Engineer: What surface does this 73-residue minibinder cover? Its target is a deazaflavin-dependent oxidoreductase of the nitroreductase family, from Nitrososphaerota.

The target sequence is MGWKTGKRHQIEIWFVKYDDKYYVMSEHGERSHWVQNIAHDPNVSFRVSDKRFEGTARIVKQRDEPRLAKEVAKLMNAKYRWDDGLIVELKPAT

The starting binder is SPFALTLEYNAPNGPPPLSSSALLEELKGFSLDEALDEIQRMRRERRQQPPEDPDADAGEQAMFAAVLEELAQ

Co-folded model of the target and the binder:
């Protein structure tokens, strides 16, 4: 594991904004390397429409937060006609 | 872009960035709604094959976000 010598990686991914936070989905869930990495180190940066945020990422489990997951899926489907993925919340630091 | 978020995260060694395809040309002339429907049709068709790269969804989404941004202008 080269976390000390690792690099910052970036991906571009679909998103929705909800409750002053941003939500993304991983179609392959916890198999995705980007999901595994944010689960290991939740400190992230993200950029939306020329705005850059520092913040934290967390996996949203449908079982634990069914109402939040339902709202996010509704927004994702409305925007992209797709909602079948593991939800990851990106919360801006204050 | 109203269709893509750039996420930066720490990783020991991530995969190389996925390159955009020339699918932009195939979807030119579509309305945004037509493009969304066609994109999801293509993705459903692709999901019938074994995935090679578990991060491929992000690269695919980035490519489609660029197309959607162009069509929305």
């Amino acid at each position: 594991m080269g976390w000390k010598t690792g690099k910052r990686h970036q991906i571009e991914i679909w998103f929705v904004k909800y409750d002053d936070k941003y939500y993304v989905m991983s179609e392959h869930g916890e198999r995705s390397h980007w999901v595994q990495n944010i689960a290991h180190d939740p400190n992230v940066s993200f950029r939306v429409s020329d705005k850059r945020f520092e913040g934290t990422a967390r996996i949203v489990k449908q079982r634990d937060e069914p109402r939040l997951a339902k709202e996010v899926a509704k927004l994702m489907n409305a925007k992209y006609r797709w909602d079948d993925g593991l939800i990851v919340e990106l919360k801006p630091a204050t | 872009s109203p269709f893509a978020l750039t996420l930066e995260y720490n990783a020991p060694n991530g995969p190389p960035p996925l390159s955009s395809s020339a699918l932009l040309e195939e979807l030119k002339g579509f309305s945004l709604d037509e493009a969304l429907d066609e994109i999801q049709r293509m993705r459903r068709e692709r999901r019938q094959q074994p995935p090679e790269d578990p991060d491929a969804d992000a690269g695919e989404q980035a490519m489609f976000a660029a197309v959607l941004e162009e069509l929305a202008q």

Analyst: It covers exposed strand edges, the hydrophobic patch between them and nearby loops and helices. Binder residues 5 to 11 form a strand that pairs with target strands around I11 and S45, while the binder's second and third helices lie over target W14, E27 and Y80 to W82. All structures and effects here are computed, and none is confirmed by experiment. Each mutant is compared with the parent, the best design so far.

Engineer: How would A11→G change the interaction with the target?

Analyst: It is predicted to strengthen it, so this mutant becomes the parent. At the end of the binder strand, glycine keeps the backbone pairing with target K7 and trades alanine's contact with target H9 for a backbone hydrogen bond. Losing the methyl may let the following loop settle, as binder N13 and P15 now reach target H33 and I11.

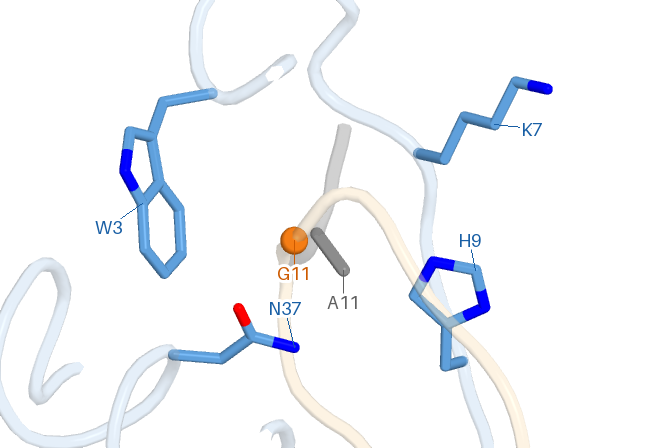
A11→G, with the old side chain in gray, the new residue in orange and target W3, K7, H9 and N37 in blue. These views use one predicted model apiece and draw its polar contacts as dashes; only those that persist from model to model count as bonds in the text.

Engineer: Would Q48→R be a gain or a loss for binding?

Analyst: Neither, in the prediction, so the parent stays. This second-helix position makes no lasting target contact with either side chain.

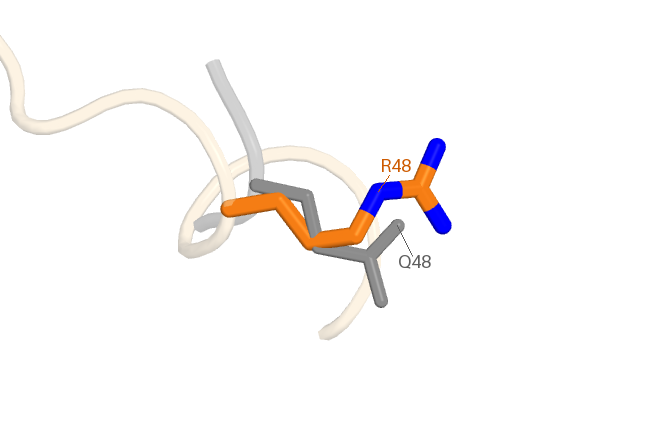
Q48→R, with no target residue near enough to draw.

Engineer: Imagine a mutant differing from the parent only by N10→W and E60→Y. How would its affinity compare?

Analyst: Predicted affinity is far lower, and the binder cannot be placed reliably. In the parent, strand residue N10 hydrogen-bonds to target R8 and D41, while third-helix E60 sits near the like-charged target E27. Tryptophan may suit that polar site poorly, but the two edits cannot be separated.

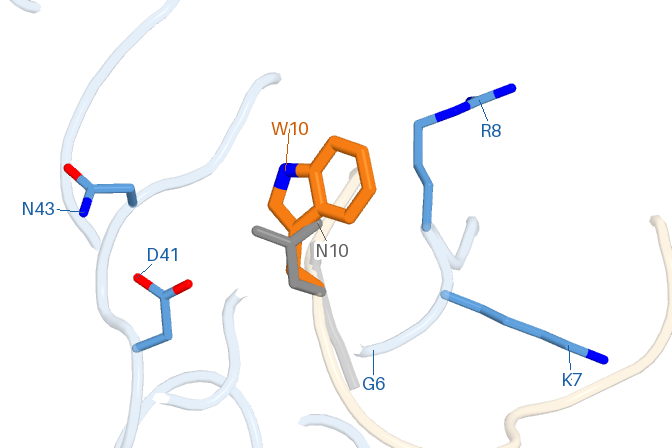
N10→W beside target K7, R8, D41 and N43.

Engineer: In what direction, if any, would F64→E move binding?

Analyst: Upward, as modelled, and the edit is kept. Both side chains rest against target W14 from the third helix, so the contacts don't explain the gain. Perhaps a partly exposed site suits glutamate, which can touch the ring while its charge stays in water.

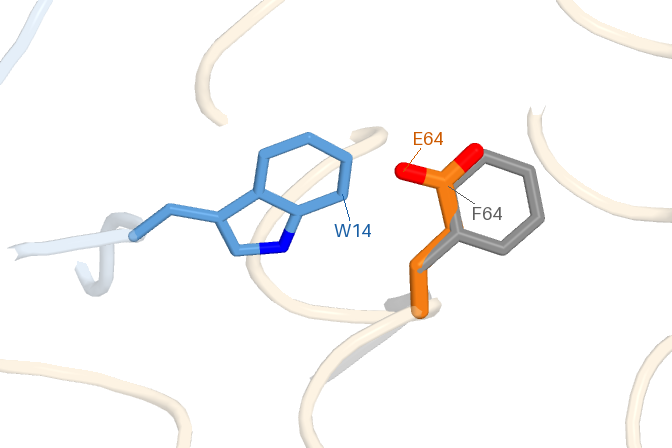
F64→E beside target W14.

Engineer: How would P12→M with D33→Y change the interaction?

Analyst: They are expected to weaken it greatly, leaving the binder's placement uncertain. The parent's loop residue P12 lies against target W3, and its second-helix D33 forms a salt bridge with target R81. Losing proline's rigidity, the charge pair or both could be responsible.

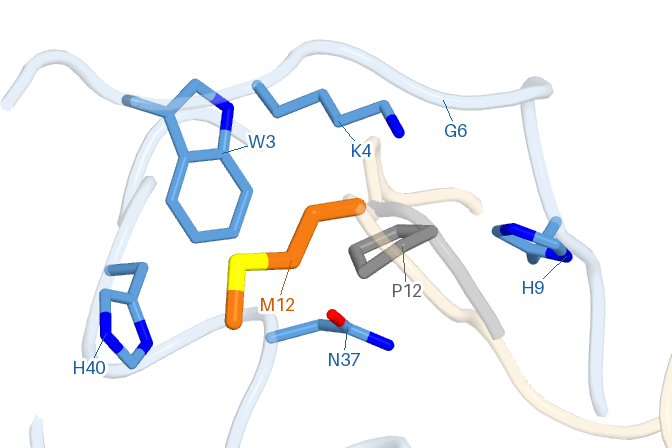
P12→M near target W3, H9 and N37.

Engineer: Would R44→E be a gain or a loss?

Analyst: A large predicted loss. Neither residue holds a target contact from this second-helix position, although binder D55 loses a hydrogen bond to target H33. The charge reversal may act indirectly, but the contacts leave the size of the drop unexplained.

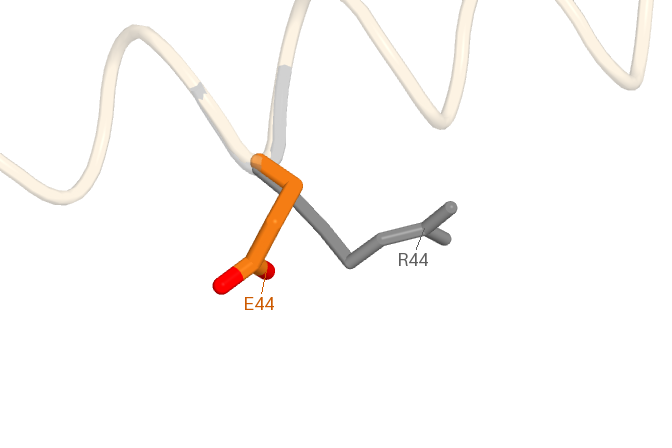
R44→E, with no target residue within drawing range.

Engineer: Suppose a mutant carries S1→N, E26→K, Q40→N and G59→I. How would its affinity compare?

Analyst: Computed affinity is higher, and all four edits carry forward. In the second helix, N40 keeps glutamine's hydrogen bond to the target Y80 backbone and adds one to the R81 backbone, giving up packing against target R81 and W82. Binder residue 1 loses a glancing contact with target F15 and S49, and positions 26 and 59 have no steady partner before or after. No single edit can take the credit.

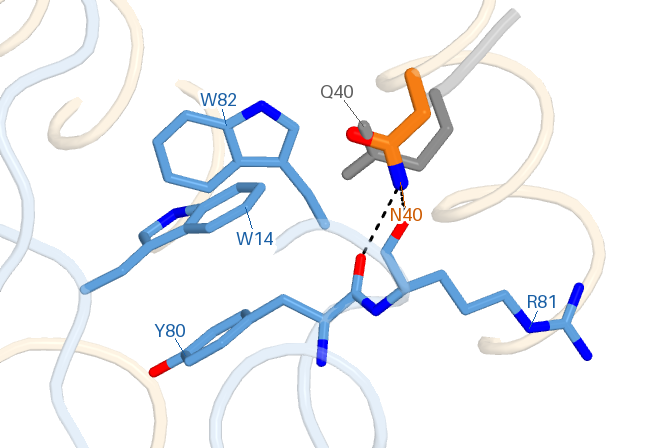
Q40→N among target W14, Y80, R81 and W82.

Engineer: Which way, if any, would L18→V with F30→K move binding?

Analyst: Sharply upward in the prediction, making this mutant the parent. Neither loop position engages the target before or after. Elsewhere, binder P54 shifts its backbone hydrogen bond from target S32 to H33, binder D55 settles against target W34, and binder A62 gains a backbone bond to target E12. The pair may change how the binder sits.

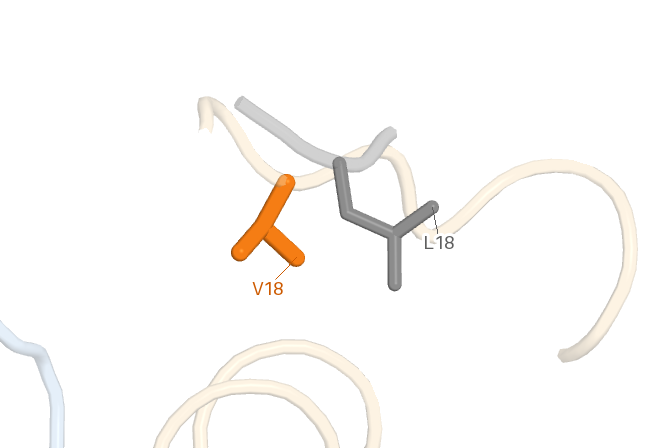
L18→V, with no target residue close enough to show.

Engineer: What would N10→H do to the interaction?

Analyst: It is predicted to weaken it greatly. Histidine leans on target R8 but loses asparagine's hydrogen bonds to target R8 and D41. The small amide seems to fit between these partners better than a ring, consistent with the earlier tryptophan mutant.

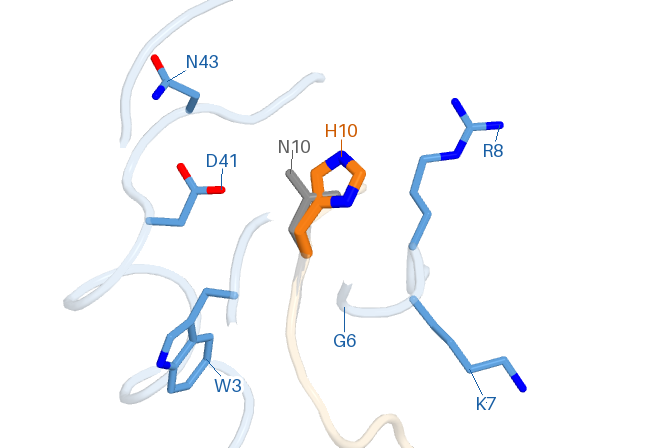
N10→H beside target R8, D41 and N43.

Engineer: Would A4→V with A62→H be a gain or a loss?

Analyst: A large loss, as modelled. Just before the binder strand, V4 presses against target E12 and I13, which alanine only grazes. Third-helix H62 adds a hydrogen bond to target E12. Yet binder N13, R47 and P54 lose bonds to target H9, E27 and H33, respectively, so the added bulk may displace the binder.

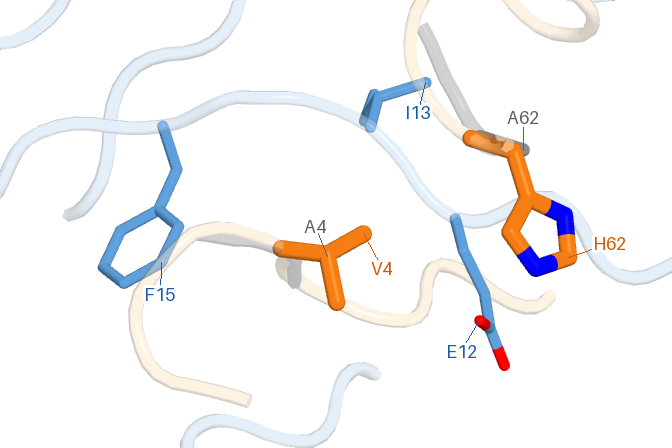
A4→V and A62→H around target E12, I13 and F15.

Engineer: Imagine the parent with only G11→A changed. How would its affinity compare?

Analyst: Predicted affinity is lower. Alanine keeps the backbone bonds to target K7 and H9 and touches target N37, but binder N13 loses its hydrogen bonds to target H9 and N37. As in the first mutant, the methyl appears to hinder the adjoining loop.

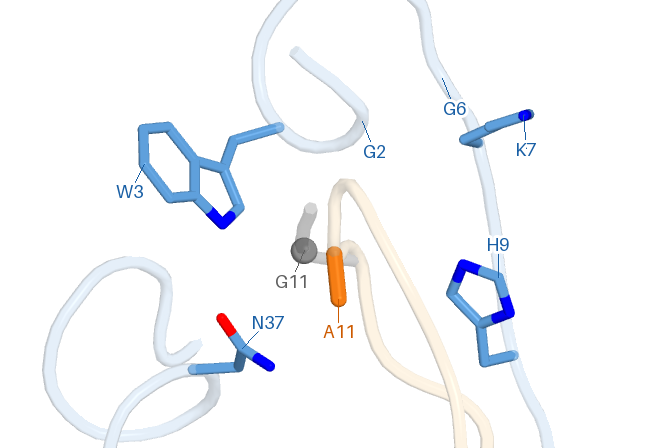
G11→A near target K7, H9 and N37.

Engineer: In what direction, if any, would Q61→V move binding?

Analyst: Steeply downward, by the prediction. Valine still meets target I13 and W14 from the third helix, but the hydrogen bonds to target W14 and M25 disappear. Glutamine's long polar side chain probably matters because it can bond to the target backbone, which valine's cannot.

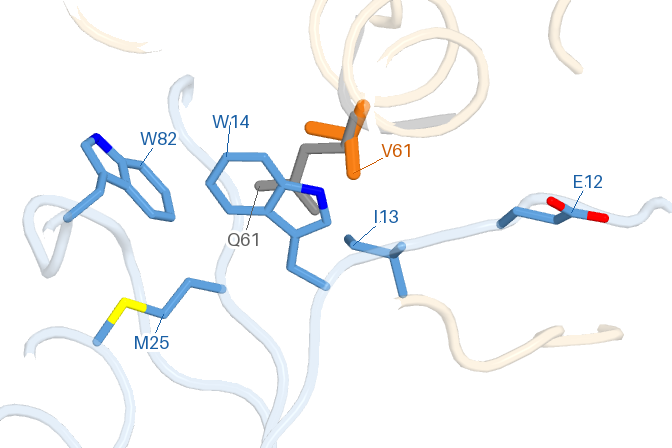
Q61→V beside target I13, W14 and M25.

Engineer: How would L5→M with E64→D change the interaction?

Analyst: The prediction shows little change, and neither edit is kept. M5 retains leucine's strand pairing and its pocket of target F15, Y22, F46, V48 and L90, adding side-chain contact with target I13 and V24. D64 still touches target W14. Both edits conserve the chemistry, and the extra contacts bring no evident benefit.

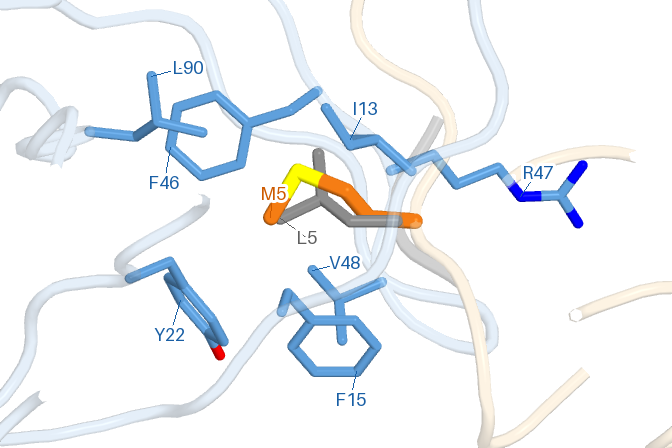
L5→M among target I13, F15, Y22, F46, V48 and L90.

Engineer: Would L7→I with D55→L be a gain or a loss?

Analyst: A large computed loss. In the strand, I7 touches target I13 in place of W34. In the loop, L55 loses all of aspartate's contacts, including hydrogen bonds to the backbone of target H33 and W34. Aspartate suits such a helix start, where backbone NH groups are exposed, so its removal is a plausible cause, though neither edit is isolated.

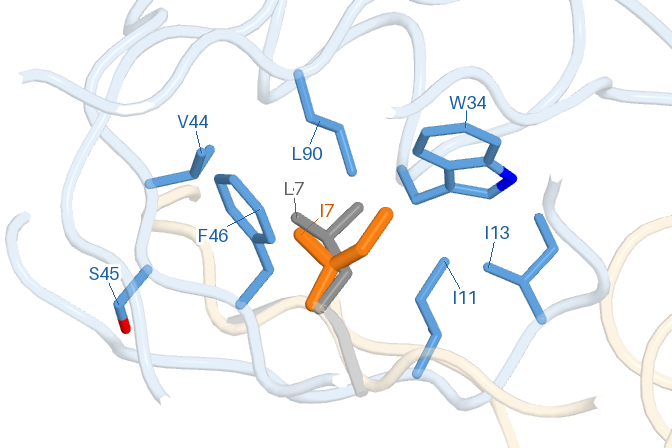
L7→I among target I11, I13, W34, V44 and L90.

Engineer: Picture a mutant differing only by D57→S. How would its affinity compare?

Analyst: It is expected to be far lower. From the third helix, D57 hydrogen-bonds to target S26, S32 and W34 and to the backbone of target E27 and H28. Serine engages only target E27, and its short hydroxyl side chain apparently cannot replace a carboxylate surrounded by donors.

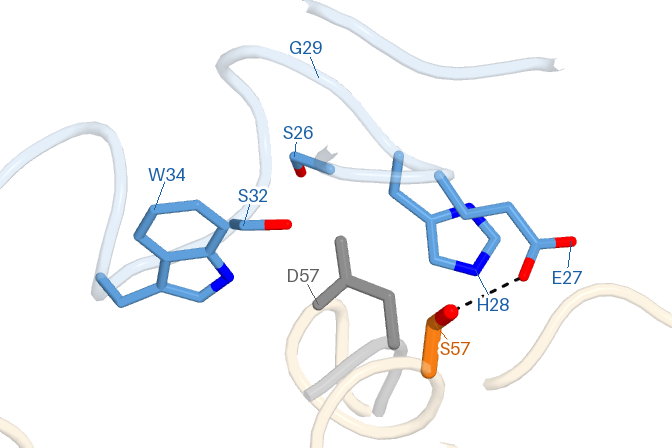
D57→S beside target S26, E27, H28, S32 and W34.

Engineer: Which way, if any, would R43→F move binding?

Analyst: Far downward, as modelled. This second-helix arginine lies against target W14 and W82 and forms a salt bridge with target E27, whereas phenylalanine holds no steady contact. The site seems to favor a long cation that can serve both the rings and the acid.

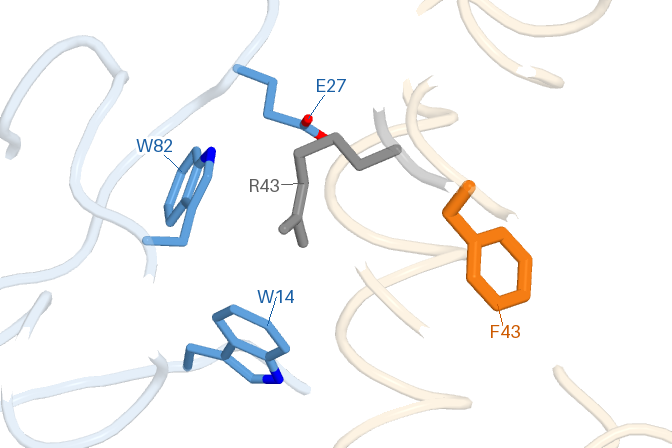
R43→F near target W14, E27 and W82.

Engineer: How would F3→L change the interaction?

Analyst: It likely wouldn't change the predicted binding, so the parent stays. Leucine keeps this loop's backbone hydrogen bond to target Y80 but loses the ring's contact with it. New contacts from binder P2 to target F15 and V48 may compensate.

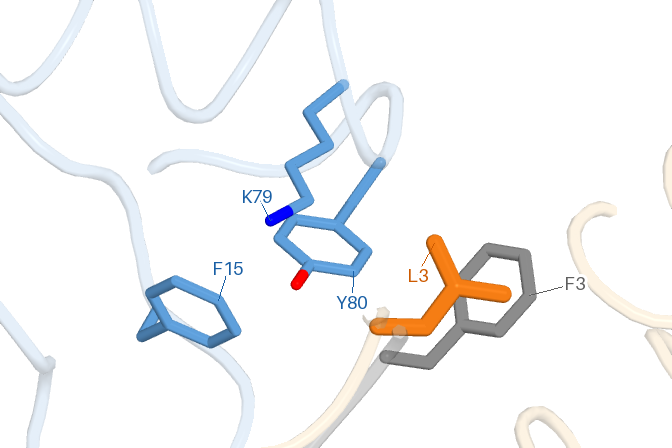
F3→L beside target F15, K79 and Y80.

Engineer: Would Y9→I be a gain or a loss?

Analyst: A large predicted loss. Isoleucine keeps the strand pairing with target H9 and gains target V44, but no longer reaches target I11 or N37. Binder D55 also loses its bonds to the backbone of target H33 and W34, suggesting that the broad tyrosine ring supports this neighboring patch.

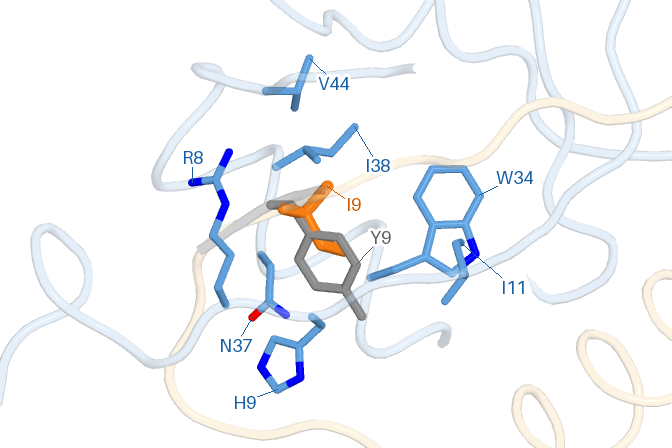
Y9→I among target H9, I11, W34, N37, I38 and V44.

Engineer: Which design comes out best overall?

Analyst: The one combining S1→N, A11→G, L18→V, E26→K, F30→K, Q40→N, G59→I and F64→E. Its predicted binding is far better than the starting binder's, and its interface is modelled with confidence.

Its sequence is NPFALTLEYNGPNGPPPVSSSALLEKLKGKSLDEALDEINRMRRERRQQPPEDPDADAIEQAMEAAVLEELAQ

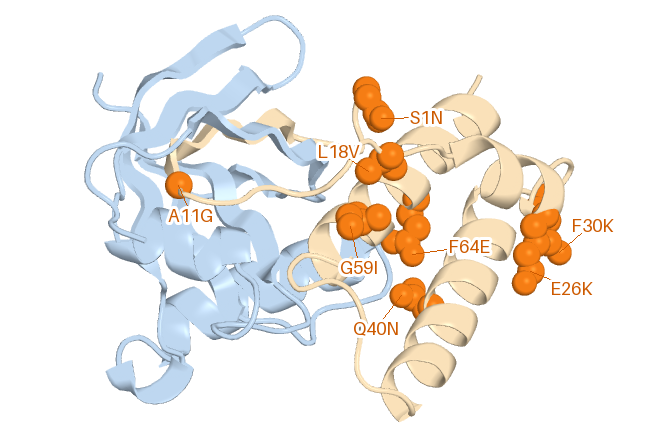
The whole final complex, with the target in pale blue, the binder in pale orange and side chains that differ from the start as orange spheres.

Engineer: What does this target want from a binder?

Analyst: The predictions favor a strand paired with the target on both edges. It carries hydrophobic side chains at binder positions 5 and 7, a tyrosine ring at 9, a small amide at 10 for target R8 and D41, and glycine at 11.

Beyond the strand, they favor well-matched polar groups: binder R43 against target W14, E27 and W82, binder D57 among the donors around target S26, and binder Q61 reaching the backbone of target W14 and M25. Binder D55 probably belongs with these, though its evidence comes from a double mutant. At binder position 64, glutamate fares better than phenylalanine, while positions 3 and 48 tolerate the edits tried.

The predictions argue against trading those polar groups for shorter or greasier ones, putting a ring at binder position 10, or enlarging positions 4 and 62 together. Binder positions away from the target also need care: R44→E sharply lowers predicted binding, while V18 and K30 together sharply raise it.